The target was the RNA polymerase subunit sigma-70 from Clostridia, possibly a single domain of it. Its binding site was an extended, mostly helical surface where hydrophobic side chains lay among glutamates toward one end and arginines toward the other.

Target sequence: MKKEDLRGKKYLESLLWYGTEIGEKTAELAYWQAAGGYSSGTSEADEILEREVELERLIRTLTQKKLDATRMIDEIQDPVARAVLRRRYILGDTWAKVAESCGGMSERNAHYVHDIALFDFEKIFTEE

Starting design, a minibinder of 63 residues: MSPEEIEVIAALDEALALLRRARRTPDPPERRAALAPLRAALEHLSIVLEEFARRRRRRRRRR

All structures were computer models, and the effects on binding were predicted by scoring those models rather than measured.

The binder initially engaged the site with two helices. Its Val8, Leu12, Leu16, Leu19, Leu42, Leu49 and Phe52 covered a strip that included target Leu55, Ile59, Thr63, Leu67 and Thr70. Binder Arg20, Arg23 and Arg31 paired with target glutamates, while the arginine-rich C terminus lay near target Arg82, Arg86 and Arg87. Each mutant was made from the best design so far, the incumbent, and compared with it.

## Mutant 1

P28F/R32T/L35T was a far poorer predicted binder than the starting design. Binder Arg32 had hydrogen-bonded to the backbone of target Gln33, Leu35 had rested on target Gln33 and Glu52, and Pro28 had grazed target Tyr38. The mutant could not be placed reliably on the target, so its contacts were unknown and no single replacement could be blamed.

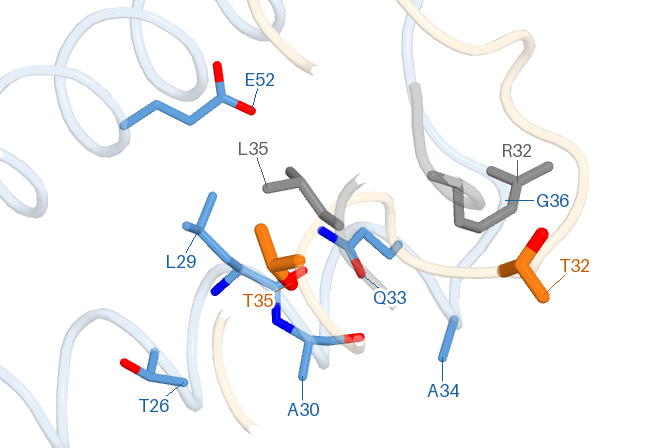
L35T and R32T, with the mutant laid onto the earlier pose, are shown near target Leu29, Gln33 and Glu52, with old side chains gray, new ones orange and target residues blue. Only one of the repeated predictions is pictured each time, with dashes for its possible hydrogen bonds; the text goes by what most predictions agree on, which may be fewer bonds.

## Mutant 2

I9R/R57A was superior by the score and became the incumbent. Binder Ile9 had only brushed target Leu67, whereas Arg9 hydrogen-bonded to target Gln64, albeit near the like charge of target Arg71. Binder Ala57 kept the packing against target Arg86 without placing a positive charge beside it. The new bond, the reduced repulsion or both may have helped.

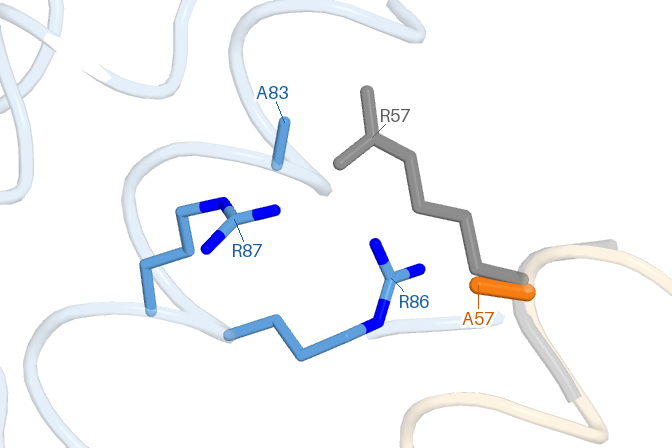
R57A is shown with target Ala83, Arg86 and Arg87.

## Mutant 3

With R61D, predicted affinity was higher, and the replacement was carried forward. Binder Arg61 had made no consistent contact, but Asp61 formed a salt bridge with target Arg82. Matching this basic patch with an acid apparently outweighed the loss of packing between binder Ala53 and target Arg86.

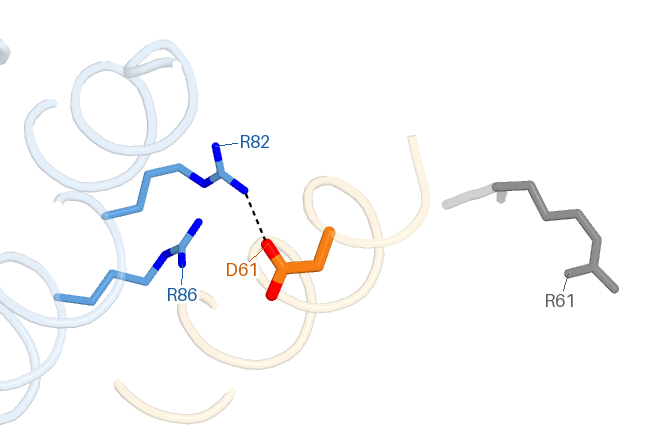
R61D is shown with target Arg82 and Arg86, the old binder laid onto the new pose.

## Mutant 4

L45H/E50F/A57Q was predicted to be severely damaging and was discarded. Binder His45 hydrogen-bonded to target Thr63, which the leucine had hardly reached. Phe50 extended its position's contact from target Leu91 to Arg86 and Arg87, and Gln57 exchanged packing on target Arg86 for a hydrogen bond to Arg82. These new contacts did not explain the result. Losses elsewhere may have mattered more, as binder Leu12, Phe52 and Ala53 parted from target Ile59, Leu67 and Ile90, respectively.

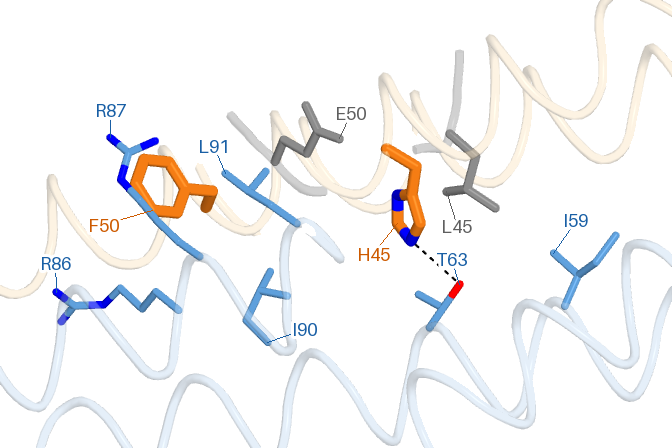
E50F and L45H are shown with target Ile59, Thr63, Arg86, Arg87 and Leu91.

## Mutant 5

A53Q alone gave a poorer predicted binder, so alanine stayed. Binder Ala53 had sat against target Ile90, and Gln53 kept that contact while also reaching target Arg86. Binder Leu16 additionally met target Arg60. The contacts offered no clear cause, although a larger, polar side chain may have been costly to accommodate beside the isoleucine.

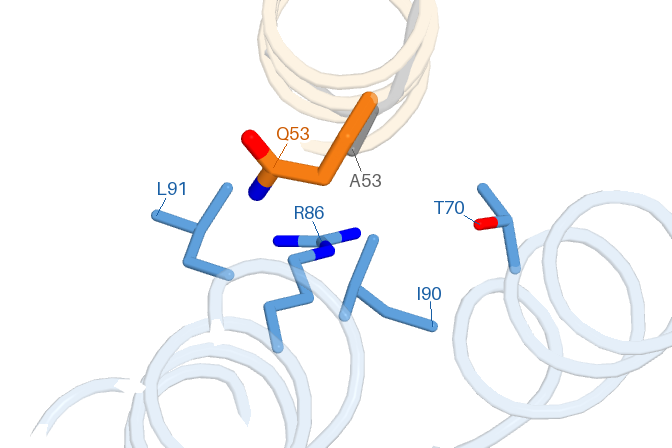
A53Q is shown with target Thr70, Arg86, Ile90 and Leu91.

## Mutant 6

R23M/T25S/L49I was predicted to be advantageous, and all three replacements entered the incumbent. Binder Arg23 had formed a salt bridge with target Glu56; Met23 instead lay among target Leu29, Ile48, Arg51 and Glu52, whose aliphatic portions could suit a flexible, nonpolar side chain. Binder Arg24 took over from Arg31 in pairing with target Glu52.

Binder Ile49 retained contact with target Lys66 but traded Leu67 for Thr63, and loop position 25 had no consistent contact before or after. The methionine packing was a plausible source of the gain, but its effect was not isolated.

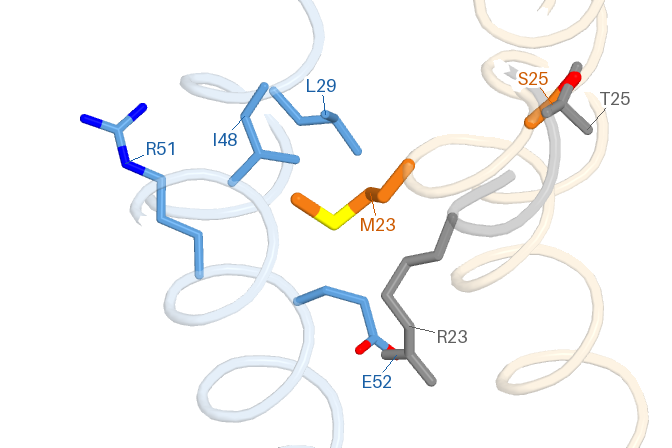
R23M and T25S are shown with target Leu29, Ile48, Arg51 and Glu52, the old binder laid onto the new pose.

## Mutant 7

Predicted affinity was lower for L35I/R54L/R56E, and the incumbent stood. Binder Arg56 had formed a salt bridge with target Asp74, which the like-charged Glu56 scarcely touched. Ile35 kept target Leu29 and Ala30 but lost Gln33, while Leu54 gained packing on target Arg86. Binder Glu5 and Arg9 also lost their links to target Arg71 and Gln64. The charge reversal at position 56 was a possible cause.

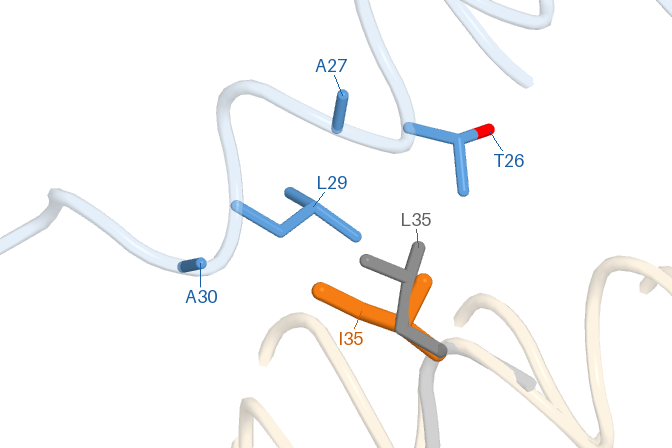
L35I is shown with target Thr26, Leu29 and Ala30, the old binder laid onto the new pose.

## Mutant 8

R32A/L35I scored about level with the incumbent and was not adopted. Binder Ala32 kept only a faint contact with target Gln33, where arginine had packed and hydrogen-bonded. Ile35 covered target Leu29, Ala30 and Gln33 as leucine had, suggesting that either aliphatic residue could serve there.

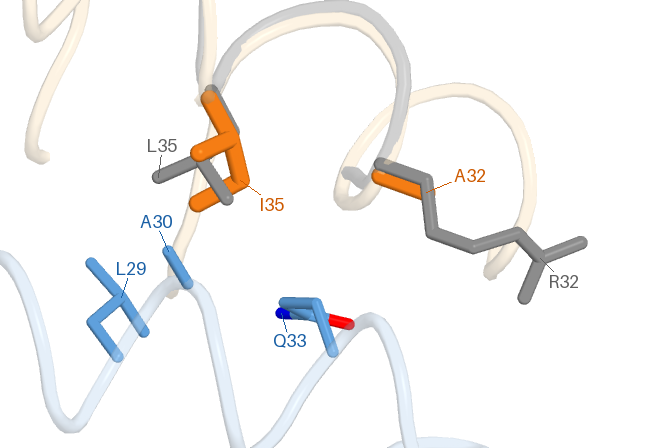
L35I and R32A are shown with target Leu29, Ala30 and Gln33.

## Mutant 9

A33R/R39Q/R54L was predicted to be tolerated without benefit, leaving the incumbent in place. Binder position 33 made no consistent contact in either form, and positions 39 and 54 only skimmed the target, near Thr26 and Leu91 respectively. Since R54L and L35I had each now appeared in a neutral mutant, R56E became the likeliest liability in mutant 7.

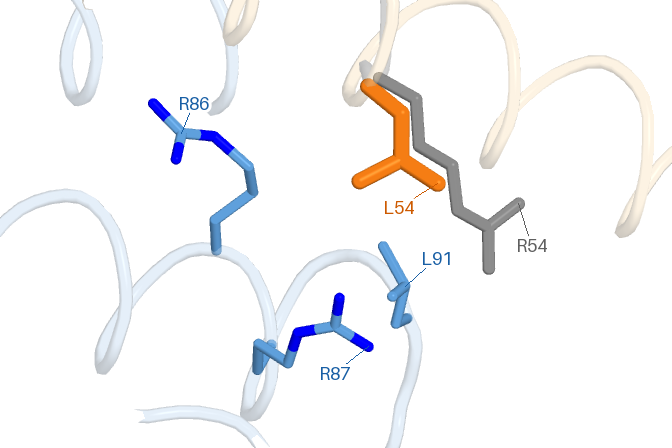
R54L is shown with target Arg86, Arg87 and Leu91.

## Mutant 10

R32A by itself left predicted affinity essentially unchanged and was not retained. Binder Ala32 lost the arginine's packing on target Gln33 but preserved the backbone hydrogen bond to it. A main-chain bond needs no long side chain, which may explain why the arginine was dispensable.

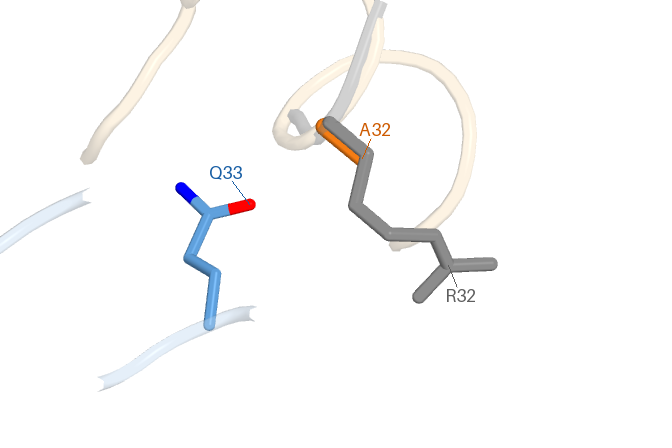
R32A is shown with target Gln33.

## Mutant 11

M23G/R24E/F52M was inferior by the score and was dropped. Lacking a side chain, binder Gly23 gave up the methionine's packing around target Leu29 and Ile48. Glu24 lost the arginine's salt bridge to target Glu52, and Met52 barely reached target Leu67 and Thr70, where the phenyl ring had rested. Each replacement weakened a contact, so their effects could not be separated.

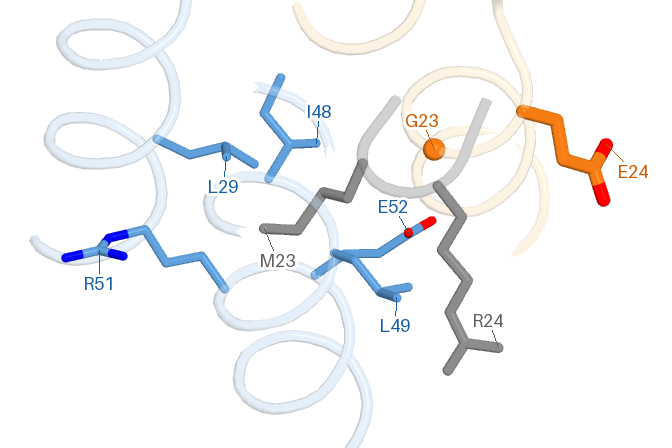
M23G and R24E are shown with target Leu29, Ile48, Leu49, Arg51 and Glu52.

## Mutant 12

A22L/A33R was neither a better nor a poorer predicted binder, and the incumbent remained. Binder Ala22 had made a backbone hydrogen bond to target Gln33, whereas Leu22 only grazed that residue and target Leu29. Binder Arg33 again found no steady partner. Binder Arg32 also lost its bond to target Gln33, but a new salt bridge from binder Arg31 to target Glu44 may have compensated.

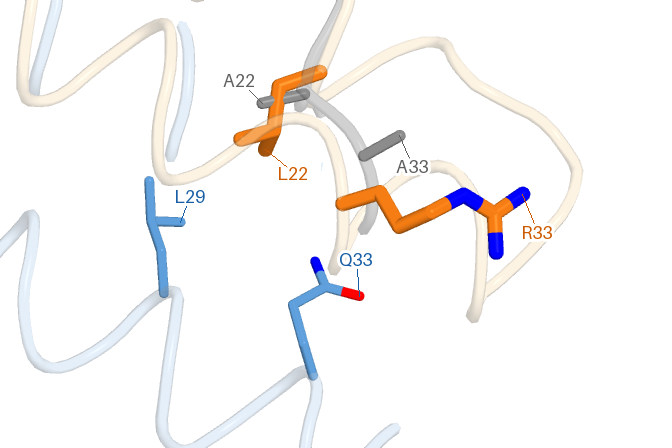
A22L and A33R are shown with target Leu29 and Gln33.

## Mutant 13

For L16E/A53S, predicted affinity was much lower, and neither replacement was kept. Binder Leu16 had packed against target Glu56, Ile59 and Arg60; Glu16 offered only a salt bridge to the last of these. Ser53 settled against target Arg86, which alanine had touched lightly. Exchanging hydrophobic cover for a charge near target Ile59 and Glu56 was probably costly, although the serine may also have contributed.

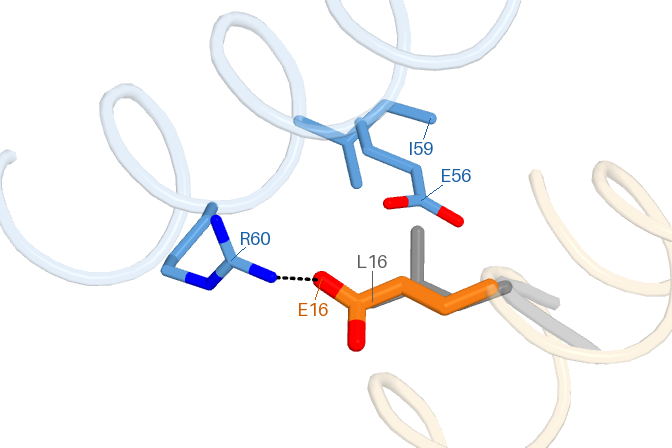
L16E is shown with target Glu56, Ile59 and Arg60.

## Mutant 14

R32I/L42I/F52E was predicted to be damaging and was set aside. Binder Glu52 made no consistent contact where phenylalanine had covered target Leu67 and Thr70. Ile42 kept target Ile59 and added target Ile22, while Ile32 largely let go of target Gln33. Because position 32 had tolerated alanine and position 42 stayed packed, loss of the aromatic ring seemed the likeliest cause.

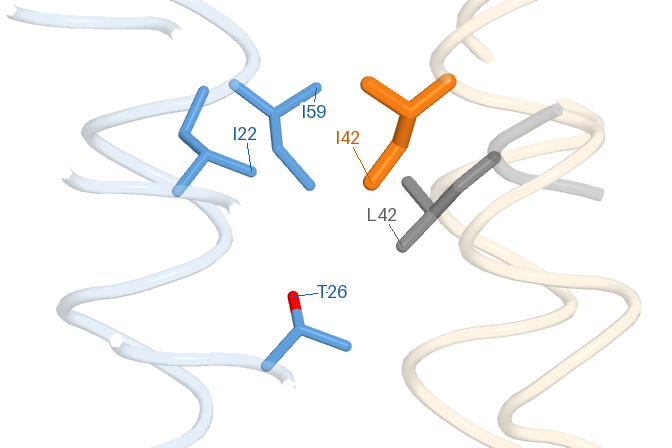
L42I is shown with target Ile22, Thr26 and Ile59.

## Mutant 15

R32D/I49T/A53L was far inferior by the score and was rejected. In the incumbent, binder Arg32 met target Gln33, Ile49 lay against target Thr63 and Lys66, and Ala53 lightly touched target Thr70, Arg86 and Ile90. Modelling gave no reliable placement for the mutant. Crowding at position 53 would agree with the A53Q result, but this remained conjecture.

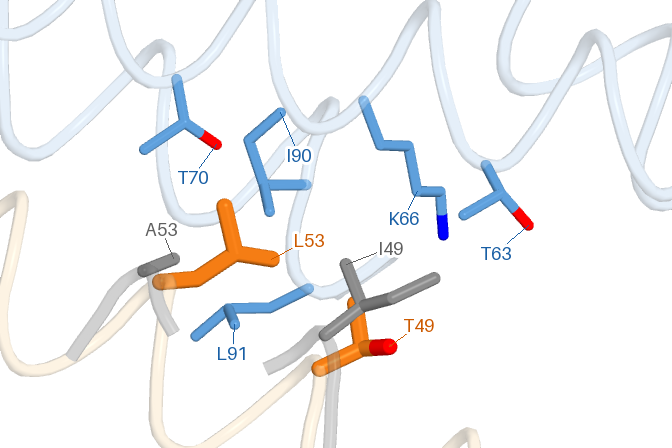
I49T and A53L are shown with target Thr63, Lys66, Thr70 and Ile90, the mutant laid onto the earlier pose.

## Mutant 16

R20N/M23A/A53D yielded a much poorer predicted binder and was not carried forward. Binder Asn20 lost the arginine's salt bridge to target Glu56, Ala23 forfeited the methionine's packing, and Asp53 brought a charge against target Ile90 as well as Arg86. The whole binder shifted, and its Arg24 no longer paired with target Glu52. Any of the three replacements could have contributed.

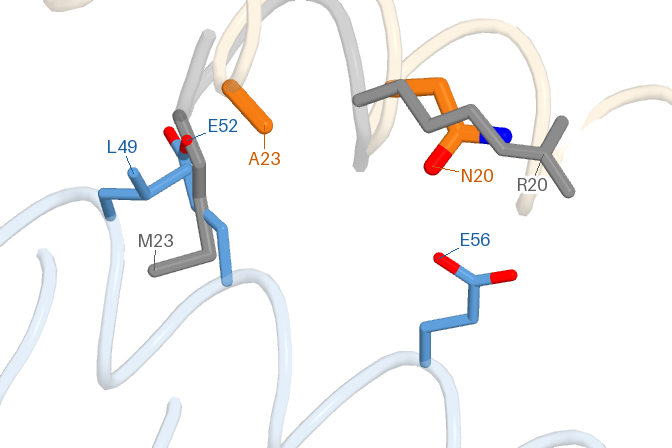
M23A and R20N are shown with target Leu49, Glu52 and Glu56, the old binder laid onto the new pose.

## Mutant 17

E50D was predicted to be neutral and did not displace the incumbent. Binder Asp50 rested against target Leu91 as glutamate had, suggesting that the length of this acidic side chain mattered little.

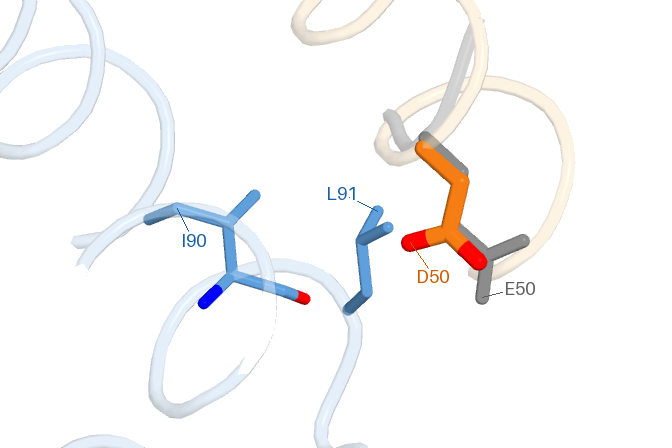
E50D is shown with target Ile90 and Leu91.

## The resulting interface

The best design overall was mutant 6, which carried I9R/R23M/T25S/L49I/R57A/R61D relative to the start. It was a far better predicted binder than the starting design, and its interface was modelled with confidence.

Final sequence: MSPEEIEVRAALDEALALLRRAMRSPDPPERRAALAPLRAALEHLSIVIEEFARRRARRRDRR

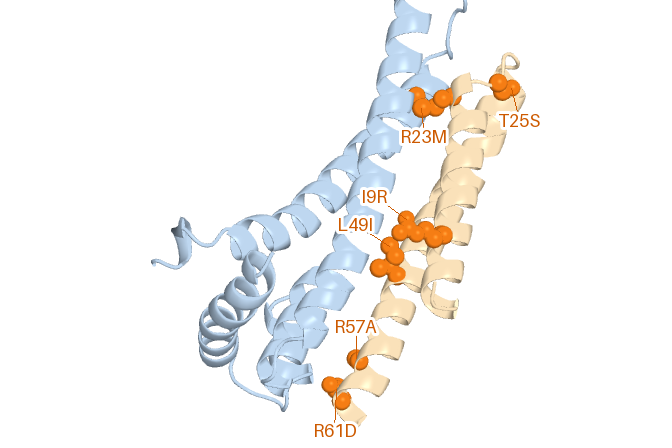
The final complex is shown with the target pale blue, the binder pale orange and side chains that differ from the start as orange spheres.

The predictions favored a hydrophobic center, with binder Val8, Leu12, Leu16, Leu19, Leu42, Ile49 and Phe52 covering the target helix from Leu55 to Thr70. Methionine at binder position 23 extended this packing to target Leu29 and Ile48, and leucine or isoleucine served at position 35. Around the center, they favored complementary charge: binder arginines at 20, 24 and 56 faced target Glu56, Glu52 and Asp74, while binder Glu5 met target Arg71 and binder Arg9 hydrogen-bonded to target Gln64. Beside target Arg82 and Arg86, the preferred design had alanine at 57 and aspartate at 61, the latter being the only gain traced to a single replacement.

Binder positions 22, 32, 33, 39, 50 and 54 accepted some variation, whereas every mutant that replaced Ala53 was inferior by the score. On evidence drawn mostly from combined replacements, the predictions favored keeping that alanine and avoiding acids at binder positions 16, 24, 52 and 56, very small residues at 23, and surplus arginines opposite the target's basic patch.